Side-chain chemistry at a nanobody interface with a STAS/SEC14 domain protein

An oily patch edged with charges poses a chemical problem: a binder must cover the nonpolar side chains without leaving polar groups buried and unpaired. The target here, a STAS/SEC14 domain-containing protein from Hyphomicrobiales, presented such a site, with aliphatic and aromatic residues lying beside acidic and basic ones. All structures and effects on binding below were computed, not measured.

Target sequence: MIEVLSAPDNIAAFRVAGTVTASDYDQIIPAIEEKLSDHEDIGILADLTGFEDMTGDALRRDLEYGLSKLGEFHRFKRAAVITDKQ

Starting nanobody (VHH) sequence: QVQLQESGGGLVQSGGSLRLSCAASRNIARYGVVGWYRQAPGNQRELVASITHLGFIKYVDSVKGRFTISRDIAENTVYLQMNSLNPEDTAVYYCKGLVLEGGDIVDYWGKGTQVTVSS

Numbering runs sequentially along each chain. Substitutions were always in the binder, and each variant was made from the best design so far.

1. Arg30Asp/His53Leu/Lys58Arg altered CDR1 and CDR2. Arg30 had rested on target Leu70, and Lys58 had formed a salt bridge with target Asp53. His53 had touched target Asp62, Gly66 and Phe73, its backbone hydrogen-bonding to Asp62. The variant was predicted to underperform the starting design. No reliable pose emerged, so the charge reversal could not be separated from the other changes.

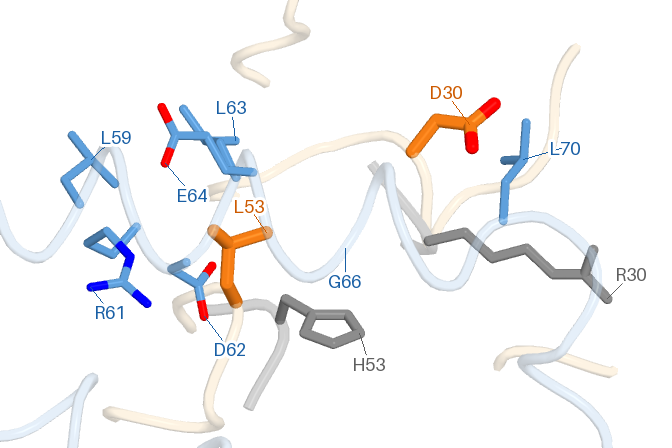
His53Leu and Arg30Asp on the earlier design's pose near target Asp62, Gly66 and Leu70, with old side chains gray, new ones orange and target residues blue. Each close-up shows one of several predicted models, with close polar atoms joined by dashes; the text follows the consensus of the predictions, so the two can differ.

2. Phe56Ile/Ile57Thr/Val99Leu replaced the CDR2 ring that sat among target Val16, Val20, Tyr25, Ile28, Leu48 and Phe51. Ile57 had touched target Val81, and Val99 in CDR3 had grazed target Leu63. These substitutions lowered predicted affinity and left the pose uncertain. A smaller side chain beside a more polar one may have covered this oily pocket less well.

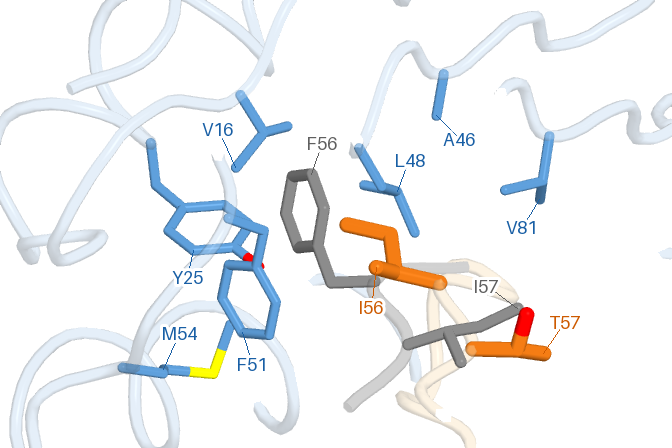
Phe56Ile and Ile57Thr near target Val16, Leu48, Phe51 and Val81.

3. Arg30Asn/Phe56Leu/Leu100Phe touched all three loops: Arg30 against target Leu70, Phe56 in its pocket, and Leu100 along target Leu63, Glu64 and Leu67. The computed verdict was impairment, without a dependable pose. Leucine and phenylalanine are both hydrophobic but differ in shape, which may have mattered at either site.

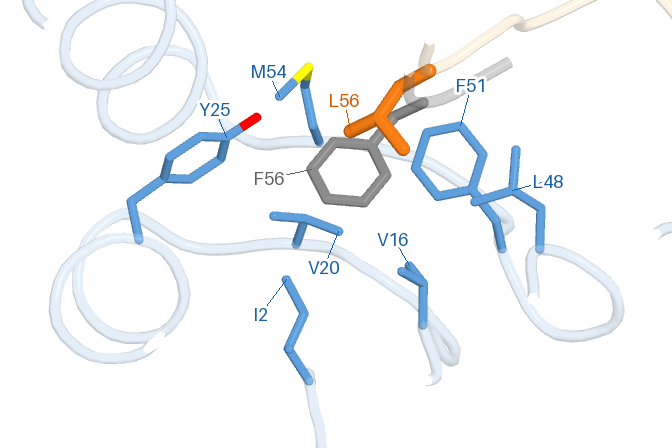
Phe56Leu among target Val16, Val20, Tyr25, Leu48 and Phe51.

4. Asn27Asp/Arg30Pro/Tyr31Asn reworked CDR1, where Asn27 had no steady contact, Arg30 met target Leu70 and Tyr31 brushed target Leu63. The variant was predicted to bind like the starting design, which was retained. Pro30 and Asn31 settled on target Phe73, and Val33 gained target Leu63, while Leu98 and Leu100 lost target Leu59 and Leu67, respectively. Gains and losses may have cancelled.

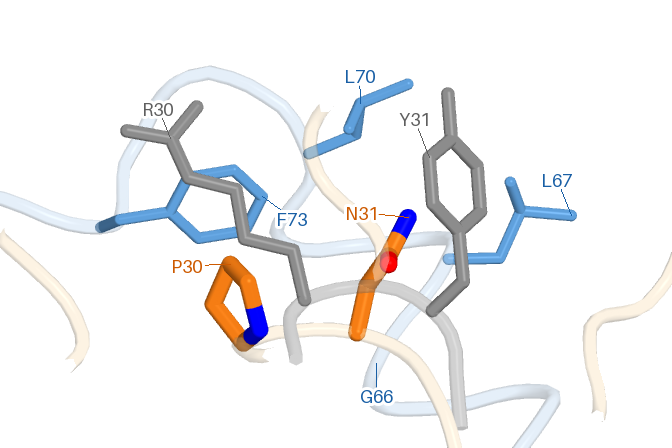
Tyr31Asn and Arg30Pro near target Gly66, Leu67, Leu70 and Phe73.

5. His53Val/Leu54Trp/Ile57Val fell within CDR2. His53 had lain against target Asp62, Gly66 and Phe73, Leu54 against target Tyr25, Ile32 and Tyr65, and Ile57 against target Val81. Predicted affinity rose sharply, making this the best design so far. Trp54 reached target Ile44, Tyr65, Gly66, Lys69, Phe73 and Phe76, Val53 met target Leu63, and Val57 only grazed target Phe51. The backbones at 53 and 54 kept their hydrogen bonds to target Asp62, and Thr52 added another. Better seating of the loop around that carboxylate was a plausible cause, though no substitution was tested alone.

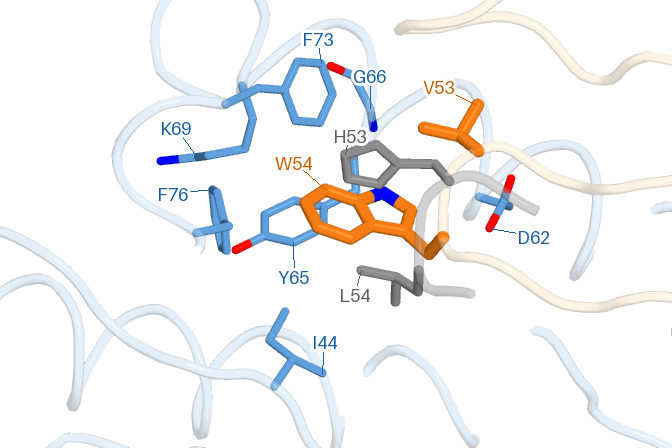
Leu54Trp and His53Val near target Ile44, Asp62, Tyr65, Phe73 and Phe76.

6. Ala29Ile/Val53Asn/Val57Ile changed Ala29, which had no steady contact, Val53, which met target Asp62 and Leu63, and Val57, at the edge of target Phe51. The variant was predicted to fall far short of the best design so far, and its pose was unresolved. Asparagine removed a nonpolar surface beside Trp54, but the contacts did not establish a cause.

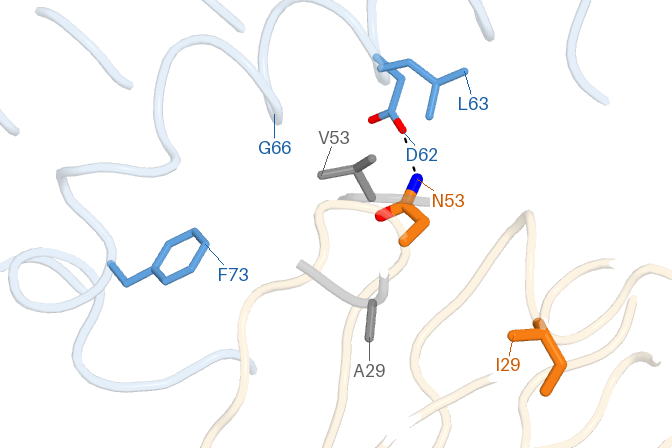
Val53Asn and Ala29Ile near target Asp62, Leu63, Gly66 and Phe73.

7. Val53Asn/Trp54Gly/Gly103Trp altered both residues whose backbones bonded to target Asp62, along with the CDR3 glycine whose backbone bonded to target Arg60. These substitutions greatly lowered predicted affinity, and no credible pose remained. Glycine at 54 had nothing with which to cover the aromatic patch around target Tyr65, and it may also have loosened the loop.

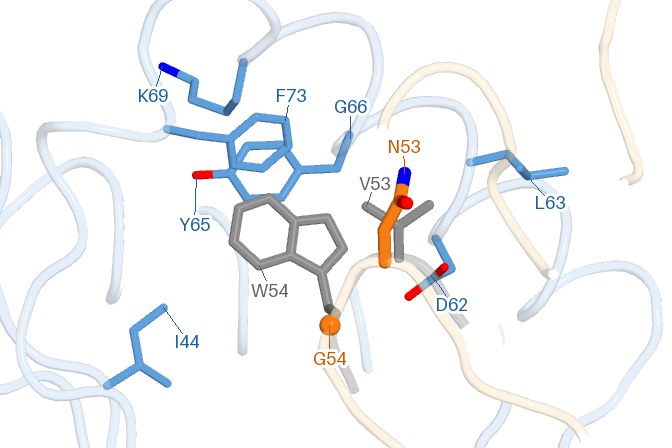
Trp54Gly and Val53Asn on the earlier design's pose, near target Asp62, Tyr65 and Phe73.

8. Val53Pro/Gly103Asn/Ile105Leu changed Val53 at target Asp62, Gly103 at target Arg60, and Ile105, which lay over target Arg60 and Leu63. The computed verdict was severe impairment, with no trustworthy pose. Proline lacks the amide hydrogen needed to donate a backbone hydrogen bond to a carboxylate, making it a suspect, though the CDR3 changes could have contributed.

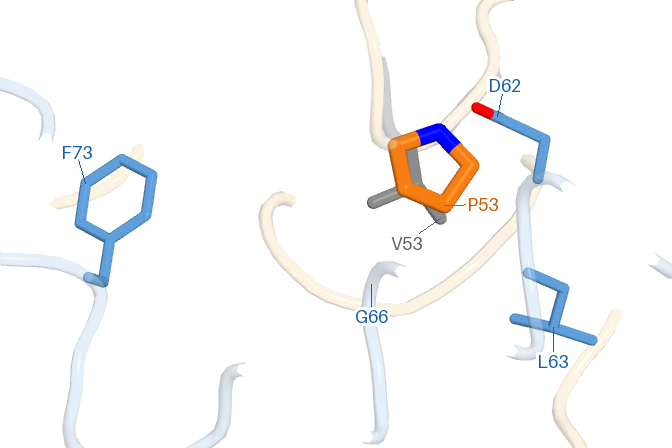
Val53Pro beside target Asp62, Leu63, Gly66 and Phe73.

9. Tyr31Val/Val33Ala/Lys58Pro replaced Tyr31, now against target Leu67 and Leu70, Val33, against target Leu59 and Leu63, and Lys58, paired with target Asp53. The variant was predicted to bind far worse than the best design so far and could not be placed reliably. Proline removed the charge needed for the salt bridge and may have distorted the backbone as well.

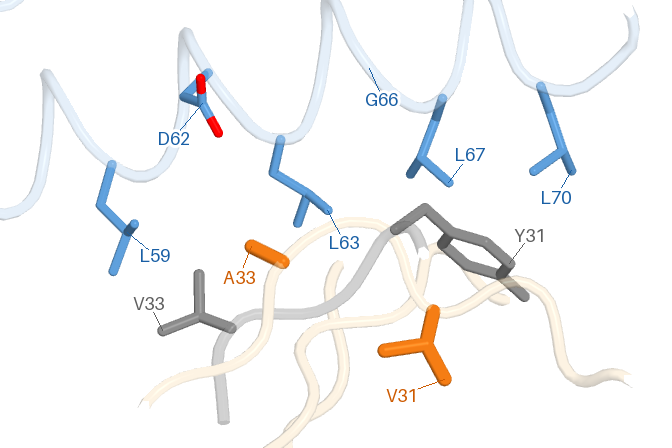
Val33Ala and Tyr31Val near target Leu59, Leu63, Leu67 and Leu70.

10. Val33His/Gly55Ser/Leu100Thr put polar groups where Val33 had met target Leu59 and Leu63, Gly55 had brushed target Leu48, and Leu100 had met target Leu63 and Glu64. Predicted affinity dropped steeply, and the pose became uncertain. Polar atoms pressed against leucines give up water without gaining a partner, a possible cost here.

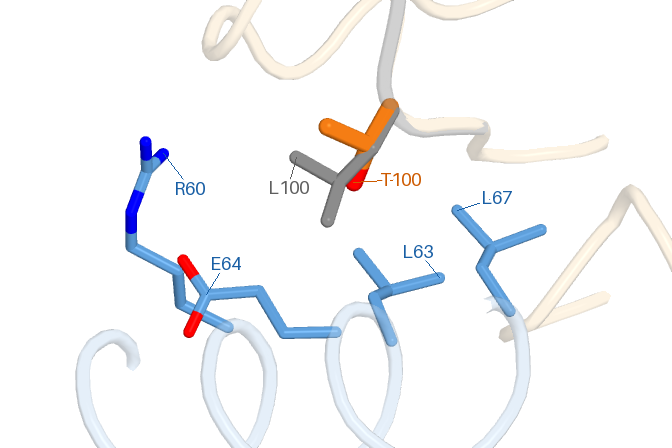
Leu100Thr near target Arg60, Leu63, Glu64 and Leu67.

11. Asn27Tyr/Gly55Pro/Leu100Glu changed Asn27, now on target Leu70, Gly55 near target Leu48, and Leu100 beside target Leu63 and Glu64. The variant was predicted to underperform the best design so far by a wide margin, with no convincing pose. Glu100 could have repelled target Glu64, and proline could have denied CDR2 a turn that glycine allowed.

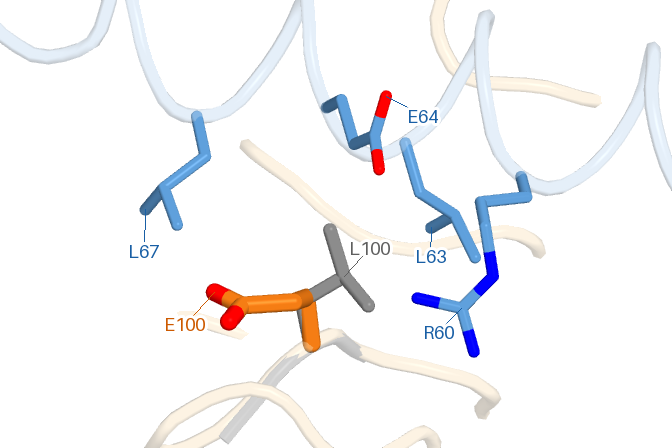
Leu100Glu on the earlier design's pose, near target Arg60, Leu63, Glu64 and Leu67.

12. Tyr31Phe/Trp54Val/Phe56Ile altered three aromatics: Tyr31 on target Leu67 and Leu70, Trp54 among target Tyr65, Phe73 and Phe76, and Phe56 in the pocket at target Leu48 and Phe51. The substitutions left predicted affinity about the same and were not carried forward. Val54 met target Tyr25, Ile28, Ile32 and Tyr65 and kept its backbone bond to Asp62, while Phe31 took over target Gly66, Lys69 and Phe73. Ile56 stayed in the pocket, and Val57 gained target Leu48 and Val81. Neither ring in CDR2 seemed indispensable when neighbors could share the packing.

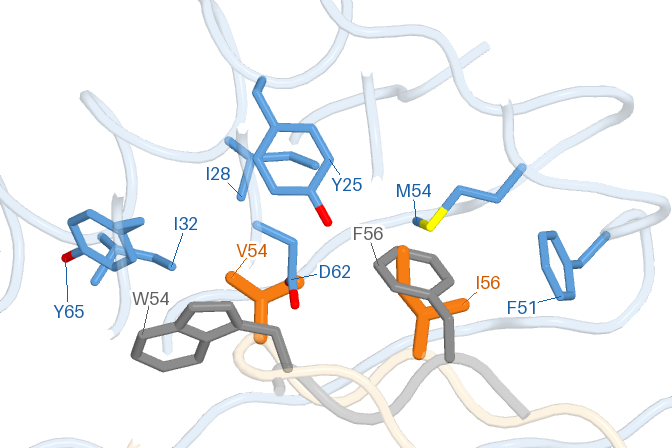
Trp54Val and Phe56Ile near target Tyr25, Ile32, Phe51 and Tyr65.

13. Arg30Asp/Tyr31Phe/Ile105Val changed Arg30, now against target Phe73, Tyr31 on target Leu67 and Leu70, and Ile105 on target Arg60 and Leu63. The computed verdict was a large impairment, without a settled pose. Because Phe31 had been tolerated in variant 12, suspicion fell more on the short, charged Asp30 or the reduced reach of Val105.

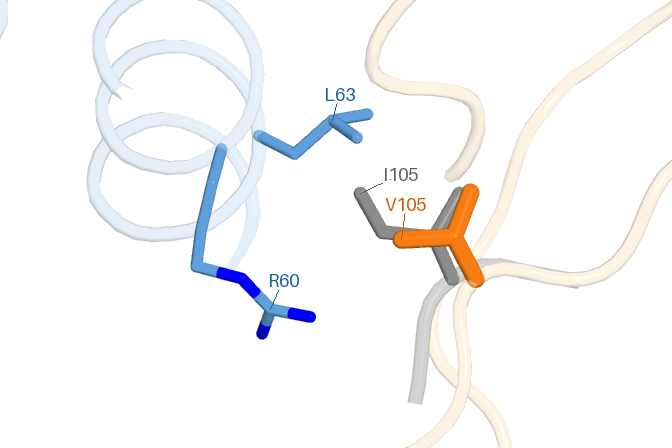
Ile105Val on the earlier design's pose, beside target Arg60 and Leu63.

14. Gly55His/Phe56Leu/Leu100Tyr replaced Gly55 near target Leu48, Phe56 among target Val16, Val20, Leu48, Phe51 and Met54, and Leu100 on target Leu63 and Glu64. The variant was predicted to bind far worse than the best design so far, and no clear pose was found. Histidine may have crowded the pocket entrance, although Leu56 and a ring at 100 had also appeared together in variant 3.

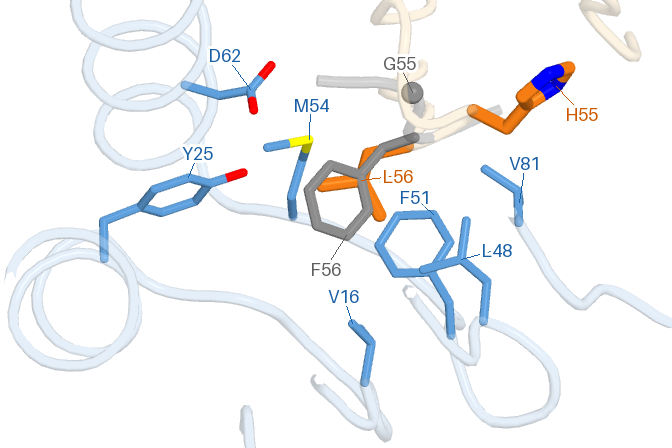
Phe56Leu and Gly55His near target Val16, Leu48, Phe51 and Met54.

15. Asn27Gln/Val33Gly/Gly103Tyr changed Asn27 on target Leu70, Val33 on target Leu59 and Leu63, and Gly103 at target Arg60. Predicted affinity fell a long way. Tyr103 kept the backbone bond to Arg60, but Gln27 made no steady contact and Gly33 merely brushed Leu63. Thr52 and Val53 also lost their packing on target Met54 and Leu63, respectively, suggesting a loosening that spread into CDR2.

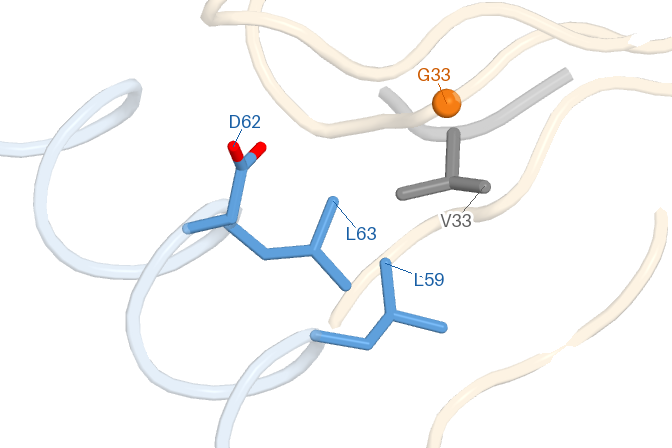
Val33Gly near target Leu59, Asp62 and Leu63.

16. Ala29Ile/Val33Ala/Trp54Leu changed the noncontacting Ala29, Val33 on target Leu59 and Leu63, and Trp54 in the patch around target Tyr65 and Phe73. The variant was predicted to outperform the best design so far and replaced it. The restored Leu54 met target Tyr25, Ile32 and Tyr65 and kept its backbone bond to Asp62. Phe56 regained target Ile28 and Tyr31 gained target Gly66, while Ile105 lost target Arg60. Ala33 made only light contacts and Ile29 no steady ones. Smaller side chains may have let CDR2 settle better; in any case, Ile29 and Ala33 had not been sufficient to explain variants 6 and 9.

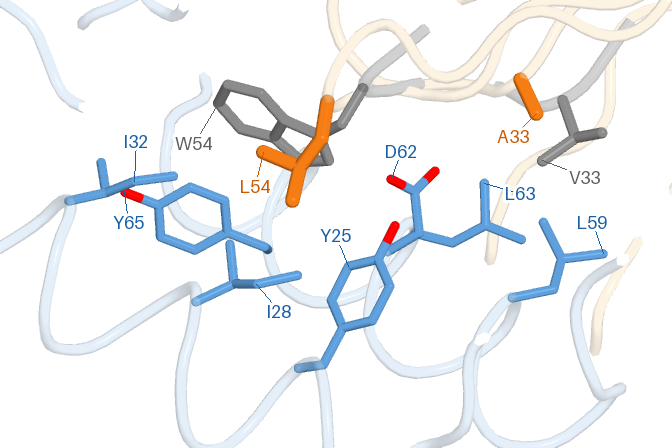
Trp54Leu and Val33Ala near target Tyr25, Ile32, Leu59, Asp62 and Tyr65.

17. Arg30Glu/Val53Asn/Val99Arg changed Arg30 on target Phe73, Val53 on target Asp62, Leu63 and Gly66, and Val99 at the edge of target Leu63. These substitutions raised predicted affinity and were carried forward. Asn53 kept the backbone bond to target Asp62 and added a hydrogen bond to that residue's own backbone, though Thr52 lost its bond there. Glu30 lay on target Leu67 and Leu70, Ile29 now covered target Gly66, Leu70 and Phe73, and Tyr31 withdrew from target Gly66 and Leu67. Arg99 still only grazed Leu63. The new bond and the repacked CDR1 may both have helped. Given variants 6 and 7, the value of Asn53 probably depended on its neighbors, perhaps Leu54.

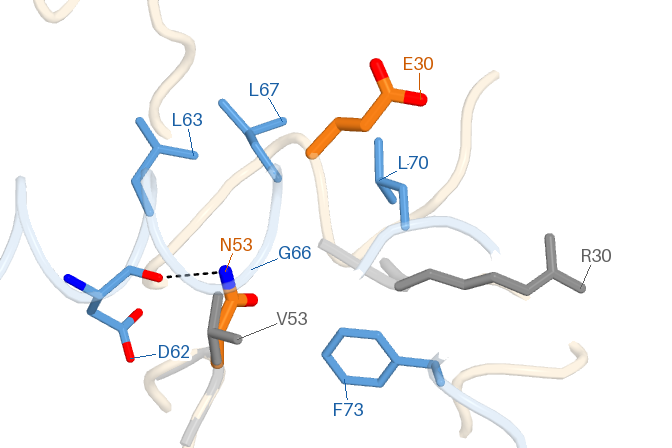
Val53Asn and Arg30Glu near target Asp62, Leu67, Leu70 and Phe73.

18. Tyr31Phe/Gly32Met/Leu100Met changed Tyr31, which now grazed target Leu63, Gly32, which grazed target Asp62 and Leu63, and Leu100 on target Leu67. The computed verdict was severe impairment, with no reliable pose. A long side chain at 32 may have found no room against the target helix, though Met100 could have shared responsibility.

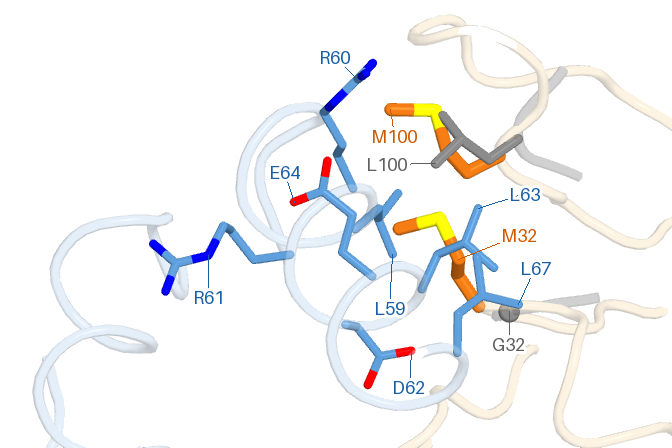
Leu100Met and Gly32Met on the earlier design's pose, near target Asp62, Leu63 and Leu67.

Variant 17 was the best design overall, predicted to bind far better than the start and modelled with a confident interface. It differed from the start by Ala29Ile/Arg30Glu/Val33Ala/His53Asn/Ile57Val/Val99Arg.

Its sequence: QVQLQESGGGLVQSGGSLRLSCAASRNIIEYGAVGWYRQAPGNQRELVASITNLGFVKYVDSVKGRFTISRDIAENTVYLQMNSLNPEDTAVYYCKGLRLEGGDIVDYWGKGTQVTVSS

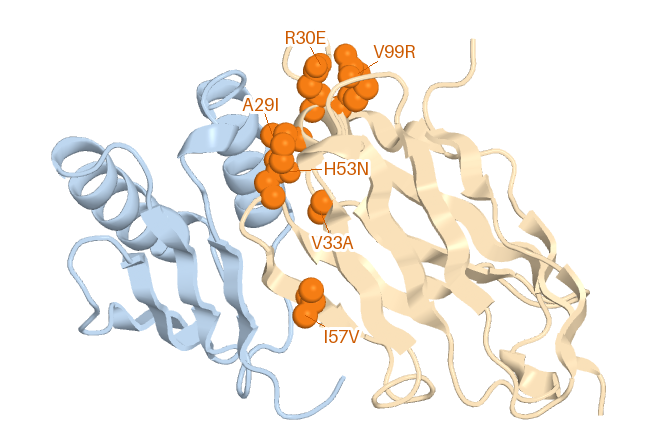
The whole final complex, with the target pale blue, the binder pale orange and side chains that differ from the start as orange spheres.

For this target, the predictions favored a CDR2 loop anchored on target Asp62 through the backbones of binder positions 53 and 54, with valine or, in suitable surroundings, asparagine at 53. Position 54 called for a hydrophobic side chain, and leucine against target Tyr25, Ile32 and Tyr65 served without the bulk of tryptophan. Phe56 filled the pocket of target Val16, Ile28, Ala46, Leu48 and Phe51, where isoleucine was tolerated in one combination. Lys58 supplied the positive charge for target Asp53.

Along the target helix, the predictions favored nonpolar cover from binder Ile29 over Gly66, Leu70 and Phe73 and from binder Leu100 over Leu67. Binder Gly103 and Ile105 held target Arg60, and alanine or valine suited position 33, while position 30 accepted quite different side chains. The predictions argued against proline at 53, 55 or 58, glycine at 33 or 54, bulk at 32, and replacement of Gly55, Leu100, Gly103 or Ile105. Every substitution came with others, so these cautions remained inferences from combinations.